Replacements in a minibinder against a Flavobacteriaceae HPt domain-containing protein

The target is an HPt domain-containing protein from Flavobacteriaceae, or possibly one domain of it: MGVYSIQKIDELSGGDADFALSIIQVFLEETPQDMYSLEQAIAAENHTLIYQAAHKIKPNVDLLGMVRTHQLILGIEQQGRSNGDLQQIRSDFAESKELLAKAMEQIKVDYKLD

The starting design is a minibinder of 90 residues: PSERERERARERAERLAKFLIYLFYRNKEMAEKVAKKFLKRLKKRGYPKVEIEIVRKFLKLVRAFREIDDDDDDDAEELLEILEELLEEQ

A model of the two together, with the target as the first chain:
Amino acid sequence: MGVYSIQKIDELSGGDADFALSIIQVFLEETPQDMYSLEQAIAAENHTLIYQAAHKIKPNVDLLGMVRTHQLILGIEQQGRSNGDLQQIRSDFAESKELLAKAMEQIKVDYKLD
Amino acid sequence: PSERERERARERAERLAKFLIYLFYRNKEMAEKVAKKFLKRLKKRGYPKVEIEIVRKFLKLVRAFREIDDDDDDDAEELLEILEELLEEQ
Repeated sequence: MGVYSIQKIDELSGGDADFALSIIQVFLEETPQDMYSLEQAIAAENHTLIYQAAHKIKPNVDLLGMVRTHQLILGIEQQGRSNGDLQQIRSDFAESKELLAKAMEQIKVDYKLD
Repeated sequence: PSERERERARERAERLAKFLIYLFYRNKEMAEKVAKKFLKRLKKRGYPKVEIEIVRKFLKLVRAFREIDDDDDDDAEELLEILEELLEEQ
């Protein structure tokens, strides 16, 4: 079991390598900015912004088969929607950030990207 | 090209259109950016015209929907219908 999977991308795209690479590149380009936005929303203790930022990240980590990261982001999204526990949000964010960083590093190695 | 080859290209284009709609529904900005990068690759690689035209039409429609931006699931359904009609013209 790897830290990410392109199985969903392959199933949906019919195995088109150029399409998969396009998704991977956009993911690598956007994810740092999206995580920064979530981090800023958490630092501001703004549940609405936390919800919005997590909501934007959620489908991307799901698409790349990052199961635990997706579960953590989904939990953060729900806590943002329900004005939930900021300490839980901070803990889940820290774990998701570490997992996502590892996955992105592995993707860069696998696709020979910087 | 044979009739089977044209059918296969159409099937690939239909799958691509549906996947672009899936991305659009989940994350409009990502869908647009993916489509832009994919279009460049399709042109460089000499992909069938039907796939190139689907992506071009998708990009035009995404830009139009962003100007309206009503966060309505109807936008995704409308986009899908338009792309399916384009596929039938090919």

The site is mostly helical. It includes the target's nonpolar Leu12, Phe19, Ile23, Val26 and Leu63, its acidic Asp16, Asp18, Glu29 and Glu30, and its basic Lys56. The binder meets this surface mainly with its first two helices. All structures and binding effects here are computed, and confirming them would take experiments. Each mutant is made from and compared with the baseline, meaning the best design so far.

The first mutant changes valine 34 to glutamate in the binder's second helix, and computed binding goes down sharply. Val34 rests against the target's Phe19, Ile23 and Val26, whereas the mutant cannot be placed reliably on the target. Burying a charge among these nonpolar side chains is probably costly.

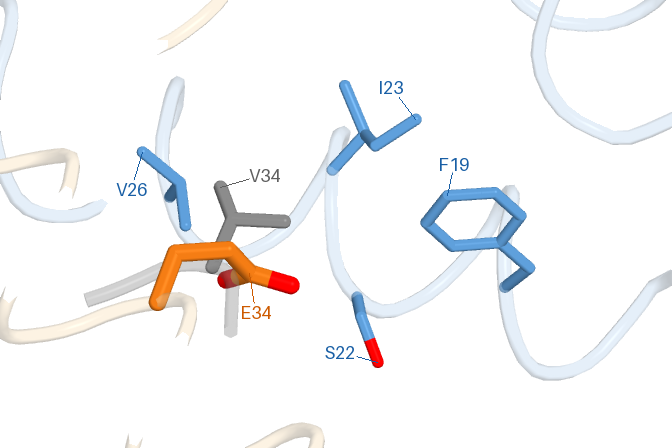
Valine 34 to glutamate, with the old side chain in gray, the new one in orange, and target Phe19, Ser22, Ile23 and Val26 in blue. Only one of the repeated predictions is pictured each time, with dashes for its possible hydrogen bonds; the text counts only contacts that most of the models share.

Changing valine 34 to leucine makes the design far less likely to bind, by the model. Again no dependable arrangement of the complex emerges. Leucine is nonpolar too, but longer and branched farther from the backbone, which suggests that shape matters here as well as polarity.

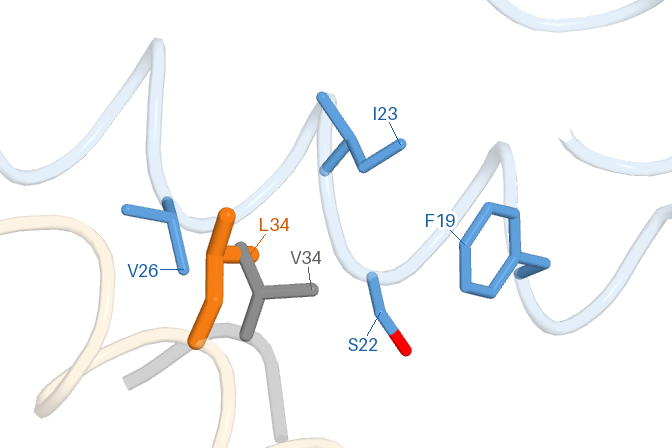
Valine 34 to leucine, beside target Phe19, Ser22, Ile23 and Val26.

With lysine 37 to isoleucine, a turn farther along the second helix, the modelled interface deteriorates. Lys37 lies along the target's Ser22, Gln25 and Val26 and forms a salt bridge with its Glu29. Isoleucine reaches only Ser22, and the backbone hydrogen bond from binder Phe38 to that serine also disappears. The position seems to need length, positive charge or both.

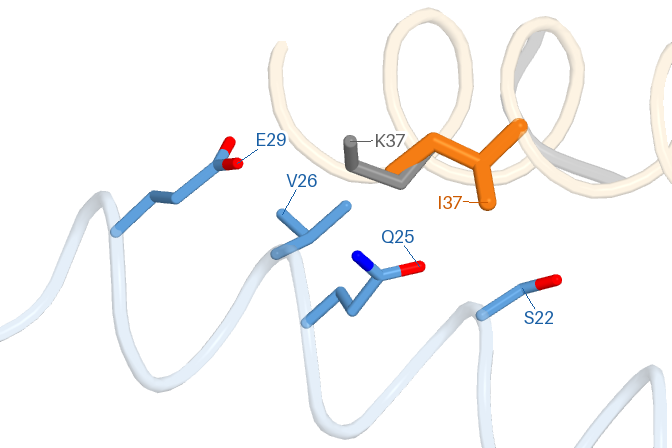
Lysine 37 to isoleucine, with target Ser22, Gln25, Val26 and Glu29.

In the binder's first helix, leucine 23 to valine sends computed binding steeply down. Leu23 only grazes the target's Phe19 and Leu63, so its contacts hardly explain why the mutant has no convincing bound position. Valine's shorter reach or lower preference for helices may contribute.

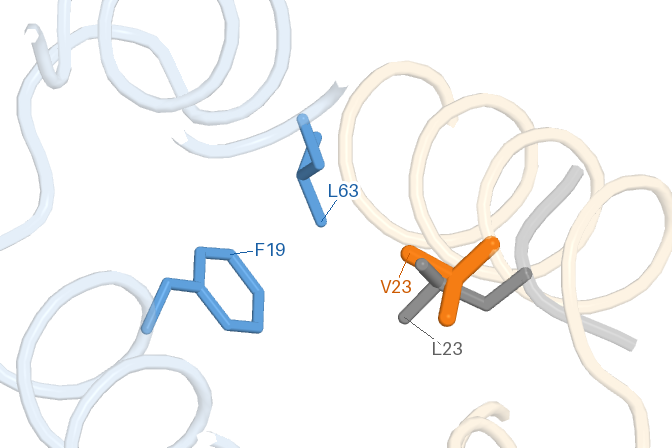
Leucine 23 to valine, near target Phe19 and Leu63.

Arginine 41 to tryptophan, in the second helix, leaves the design much less likely to bind, by the model. Arg41 touches the target's Asp18 and Leu21 and hydrogen bonds to its Ser22 and Gln25. With tryptophan the binder's placement becomes uncertain, perhaps because the broad, rigid rings cannot fit where the flexible arginine lies.

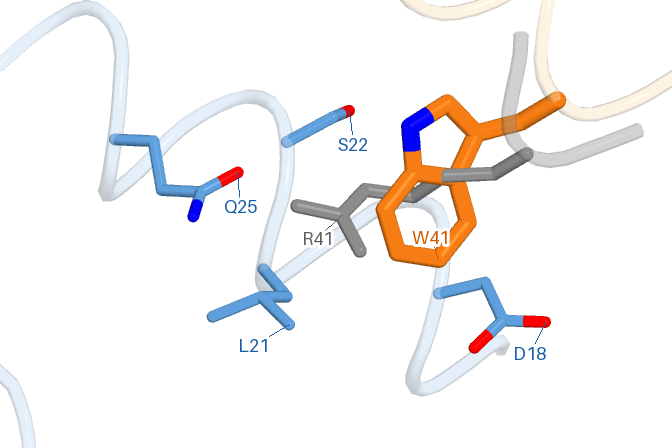
Arginine 41 to tryptophan, with target Asp18, Leu21, Ser22 and Gln25.

On changing phenylalanine 38 to tryptophan in the same helix, computed binding goes down. Phe38 sits against the target's Asp16, Asp18 and Phe19, and its backbone hydrogen bonds to target Ser22. Tryptophan loses both the Asp16 contact and that bond, as though the larger ring disturbs the local fit.

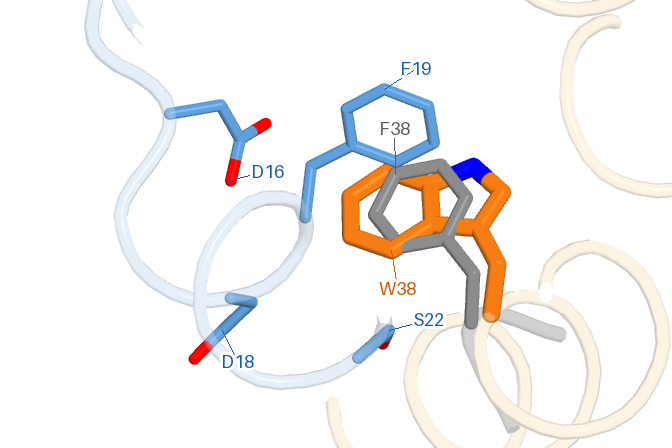
Phenylalanine 38 to tryptophan, beside target Asp16, Asp18, Phe19 and Ser22.

With arginine 26 to glutamine, at the end of the first helix, the modelled interface improves greatly. Both side chains lean on the target's Pro59, so the contacts do not explain the gain. Removing a positive charge from the region of target Lys56 is one possible contribution. Gln26 becomes part of the baseline.

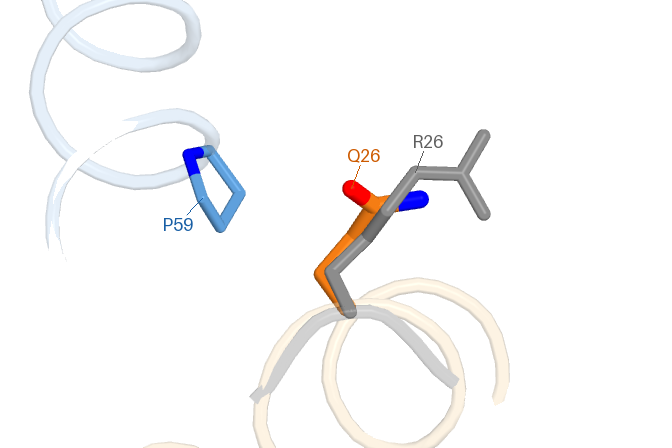
Arginine 26 to glutamine, next to target Pro59.

Phenylalanine 38 to leucine makes this new baseline less likely to bind, by the model. Leucine still meets the target's Asp18 and Phe19 but misses Asp16, and the binder's own Phe19 loses touch with target Ile9, Ser13 and Leu63. Since a larger and a smaller side chain both fare worse, phenylalanine appears well matched to this space.

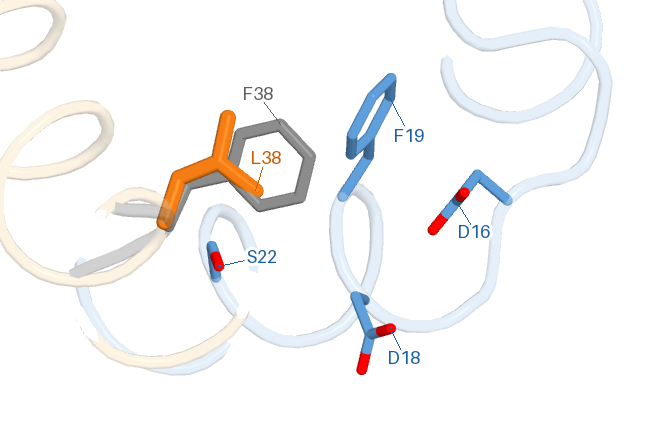
Phenylalanine 38 to leucine, with target Asp16, Asp18, Phe19 and Ser22.

Lysine 37 to arginine leaves computed binding about the same. Arginine gives up the target's Ser22 but preserves the packing against Gln25 and Val26 and the salt bridge to Glu29. Set beside the isoleucine result, this suggests that either long, positive side chain can serve. The baseline keeps lysine.

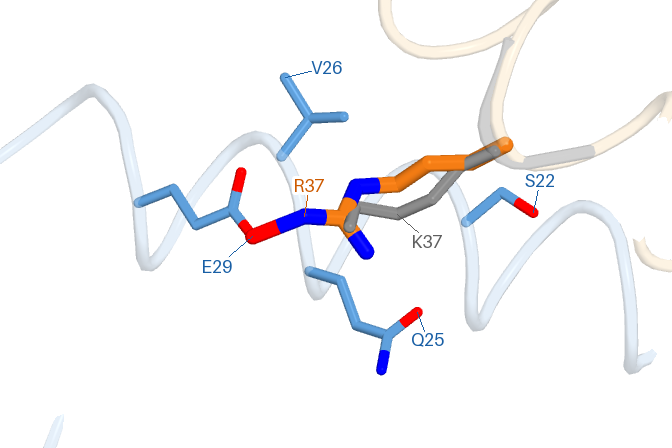
Lysine 37 to arginine, alongside target Ser22, Gln25, Val26 and Glu29.

After the replacement of valine 34 to phenylalanine, the modelled interface deteriorates severely. The ring still touches the target's Phe19 and Ile23 but trades Val26 for Ser22. In the binder's first helix, Leu20 parts from target Phe19, and binder Phe19 from target Ile9 and Ser13. Extra bulk at position 34 may prop the neighbouring helix away from the surface.

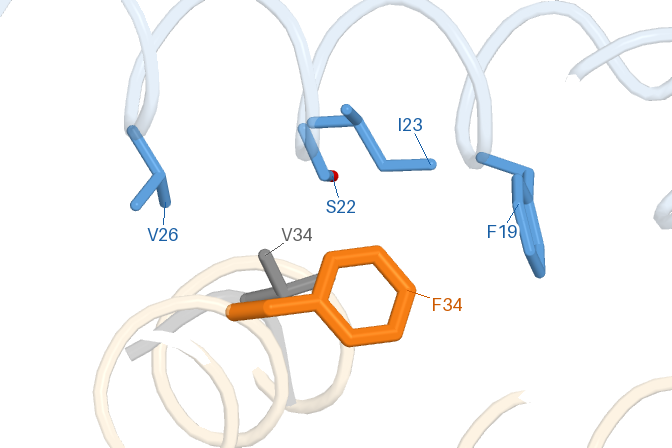
Valine 34 to phenylalanine, among target Phe19, Ser22, Ile23 and Val26.

Changing leucine 20 to serine in the first helix brings computed binding far down. Leu20 lies against the target's Phe19, while the small, polar serine finds no lasting partner. Binder Arg15 and Tyr22 gain hydrogen bonds to the target's Ser13 backbone and Asp62, respectively, but binder Phe19 slips off target Ile9 and Leu12. The new bonds apparently cannot make up for the lost nonpolar packing.

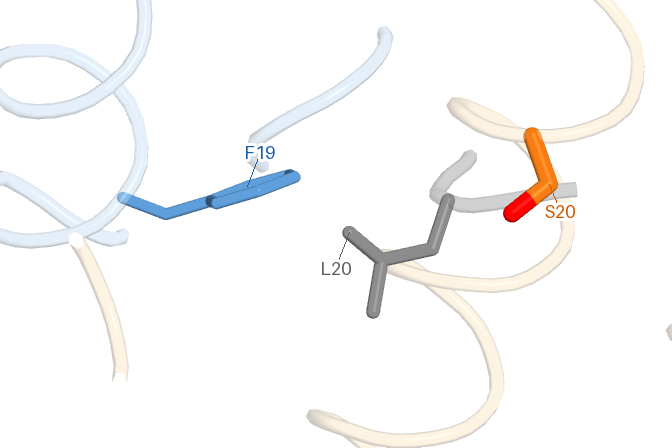
Leucine 20 to serine, near target Phe19.

With arginine 41 to tyrosine, the design is about as likely to bind as before, by the model. Tyrosine retains the contacts with target Asp18 and Leu21 and the hydrogen bond to Gln25, losing the one to Ser22. Neither that bond nor the positive charge seems essential. Arginine stays in the baseline.

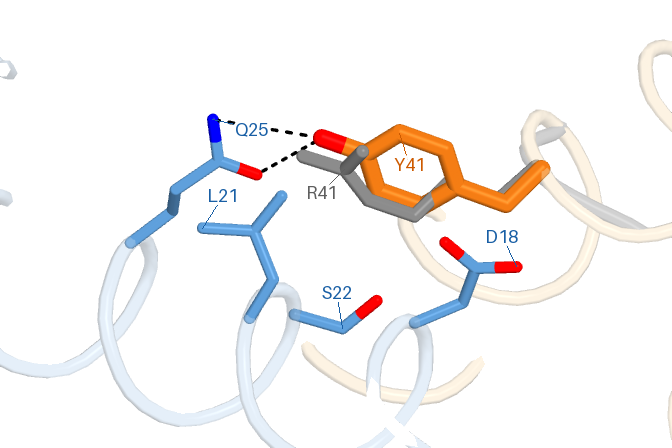
Arginine 41 to tyrosine, beside target Asp18, Leu21, Ser22 and Gln25.

Near the start of the second helix, methionine 30 to phenylalanine improves the modelled interface. Met30 contacts only the target's Asn60, whereas the ring also reaches its Ile23, Val26 and Phe27. Binder Asn27 gains a hydrogen bond to the backbone of target Lys56 as well. Fuller coverage of the nonpolar surface is the likely benefit, and Phe30 joins Gln26 in the baseline.

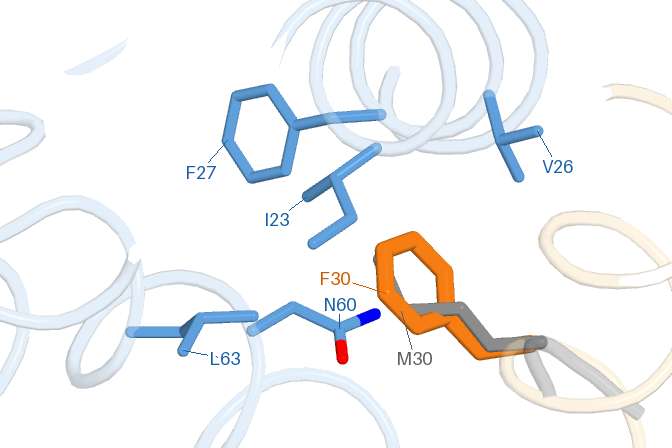
Methionine 30 to phenylalanine, with target Ile23, Val26, Phe27, Asn60 and Leu63.

Glutamate 3 to proline makes little difference to computed binding. Neither residue has a persistent contact with the target. Proline often disrupts helices, but is probably tolerated so close to the beginning of the first one. The replacement is not carried forward.

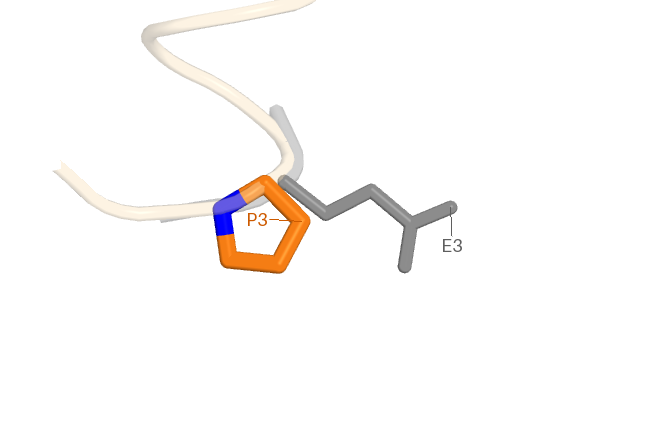
Glutamate 3 to proline, with no target residue near enough to be drawn.

For arginine 41 to isoleucine, the modelled interface holds roughly steady. Isoleucine rests on the target's Asp18 alone, without the Leu21 contact or the hydrogen bonds to Ser22 and Gln25. Those bonds therefore look dispensable, at least with a nonpolar side chain in their place. The baseline is unchanged.

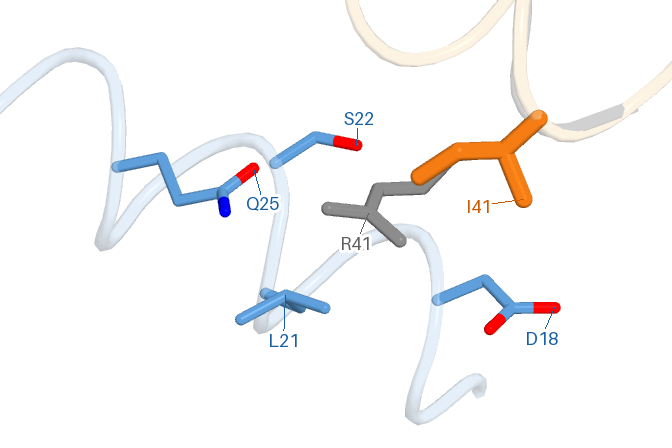
Arginine 41 to isoleucine, near target Asp18, Leu21, Ser22 and Gln25.

Changing glutamine 26 to tyrosine gives a design less likely to bind, by the model. Tyrosine touches the target's Pro59 just as glutamine and arginine do, while binder Arg41 loses its hydrogen bond to target Ser22. The local contacts offer no clear reason, though being uncharged is evidently not enough to match glutamine.

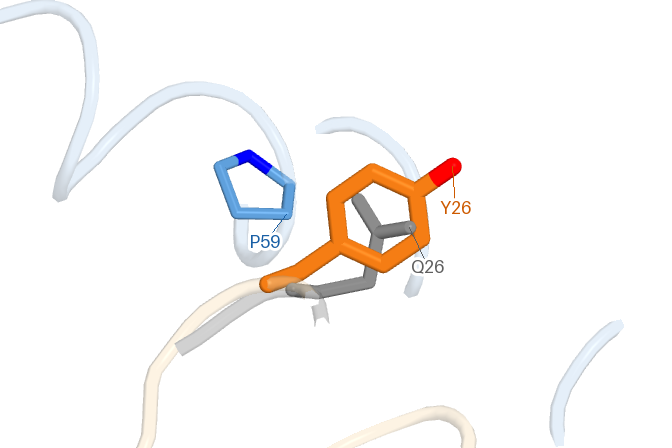
Glutamine 26 to tyrosine, beside target Pro59.

With arginine 41 to asparagine, computed binding goes down. Asparagine keeps the hydrogen bonds to the target's Ser22 and Gln25 but no longer lies against Asp18 or Leu21, and binder Tyr47 loses its hydrogen bonds to target Asp16 and Asp18. Arginine, tyrosine and isoleucine all touch Asp18, so that packing may matter more than hydrogen bonding from position 41.

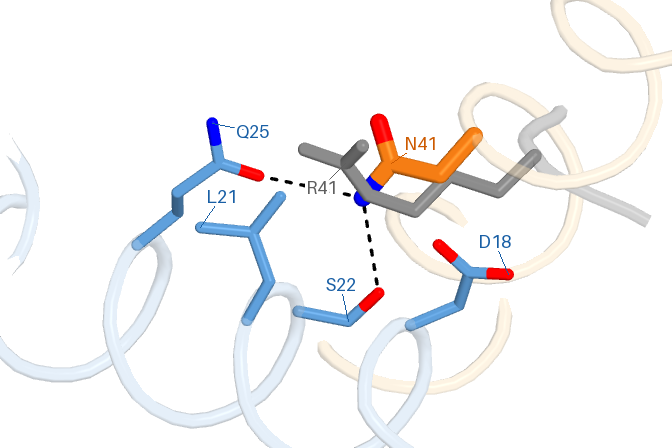
Arginine 41 to asparagine, with target Asp18, Leu21, Ser22 and Gln25.

In the binder's first helix, phenylalanine 19 to alanine makes the design more likely to bind, by the model. The ring spans the target's Ile9, Leu12, Ser13, Phe19, Ile23 and Leu63, of which alanine keeps Leu12 and Phe19. Binder Leu16 and Val34 also lose contact with target Phe19, but binder Leu23 now settles against target Phe19, Ile23 and Leu63. Removing the ring may make room for that leucine to seat more closely. Ala19 is kept.

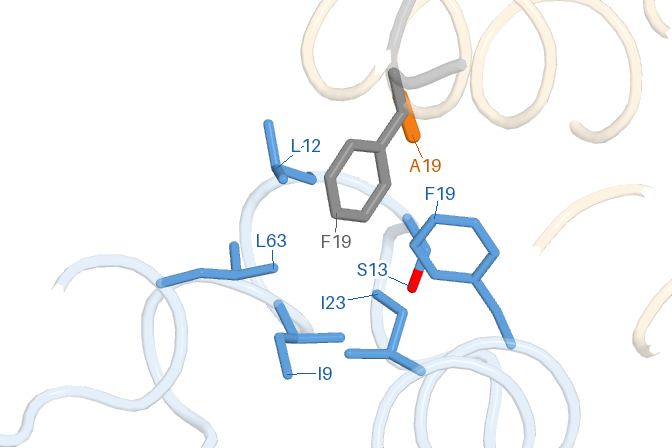
Binder phenylalanine 19 to alanine, with target Ile9, Leu12, Ser13, Phe19, Ile23 and Leu63.

The best design overall combines Ala19, Gln26 and Phe30, and by the model it is far more likely to bind than the starting design: PSERERERARERAERLAKALIYLFYQNKEFAEKVAKKFLKRLKKRGYPKVEIEIVRKFLKLVRAFREIDDDDDDDAEELLEILEELLEEQ

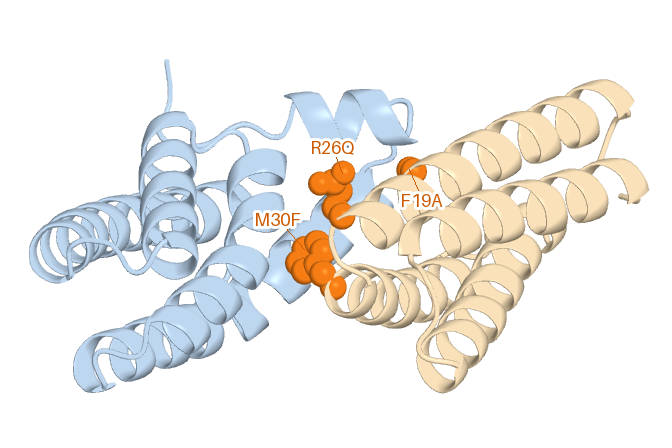
The whole final complex, with the target in pale blue, the binder in pale orange and the side chains that differ from the start as orange spheres.

Against this target, the predictions favor a closely fitted nonpolar core over its Phe19, Ile23, Val26, Phe27 and Leu63. On the binder's first helix, that means leucines at 20 and 23, with a small alanine at 19. On the second, it means phenylalanines at 30 and 38, with a compact valine at 34 between them.

Around that core, the predictions favor glutamine at binder position 26, beside target Pro59, and a long, positive side chain at 37 that reaches target Glu29. Binder position 41 accepts arginine, tyrosine or isoleucine, each lying against target Asp18. The final model also pairs binder Glu29, Lys33 and Arg45 with target Lys56, Glu30 and Asp18, respectively, although no mutant tests those salt bridges.

The binder replacements to avoid, by the model, are a charged or larger residue at 34, serine at 20, valine at 23, arginine or tyrosine at 26, isoleucine at 37, leucine or tryptophan at 38, and tryptophan or asparagine at 41. Size is best judged position by position, since predicted binding benefits from adding a ring at 30 and from removing one at 19.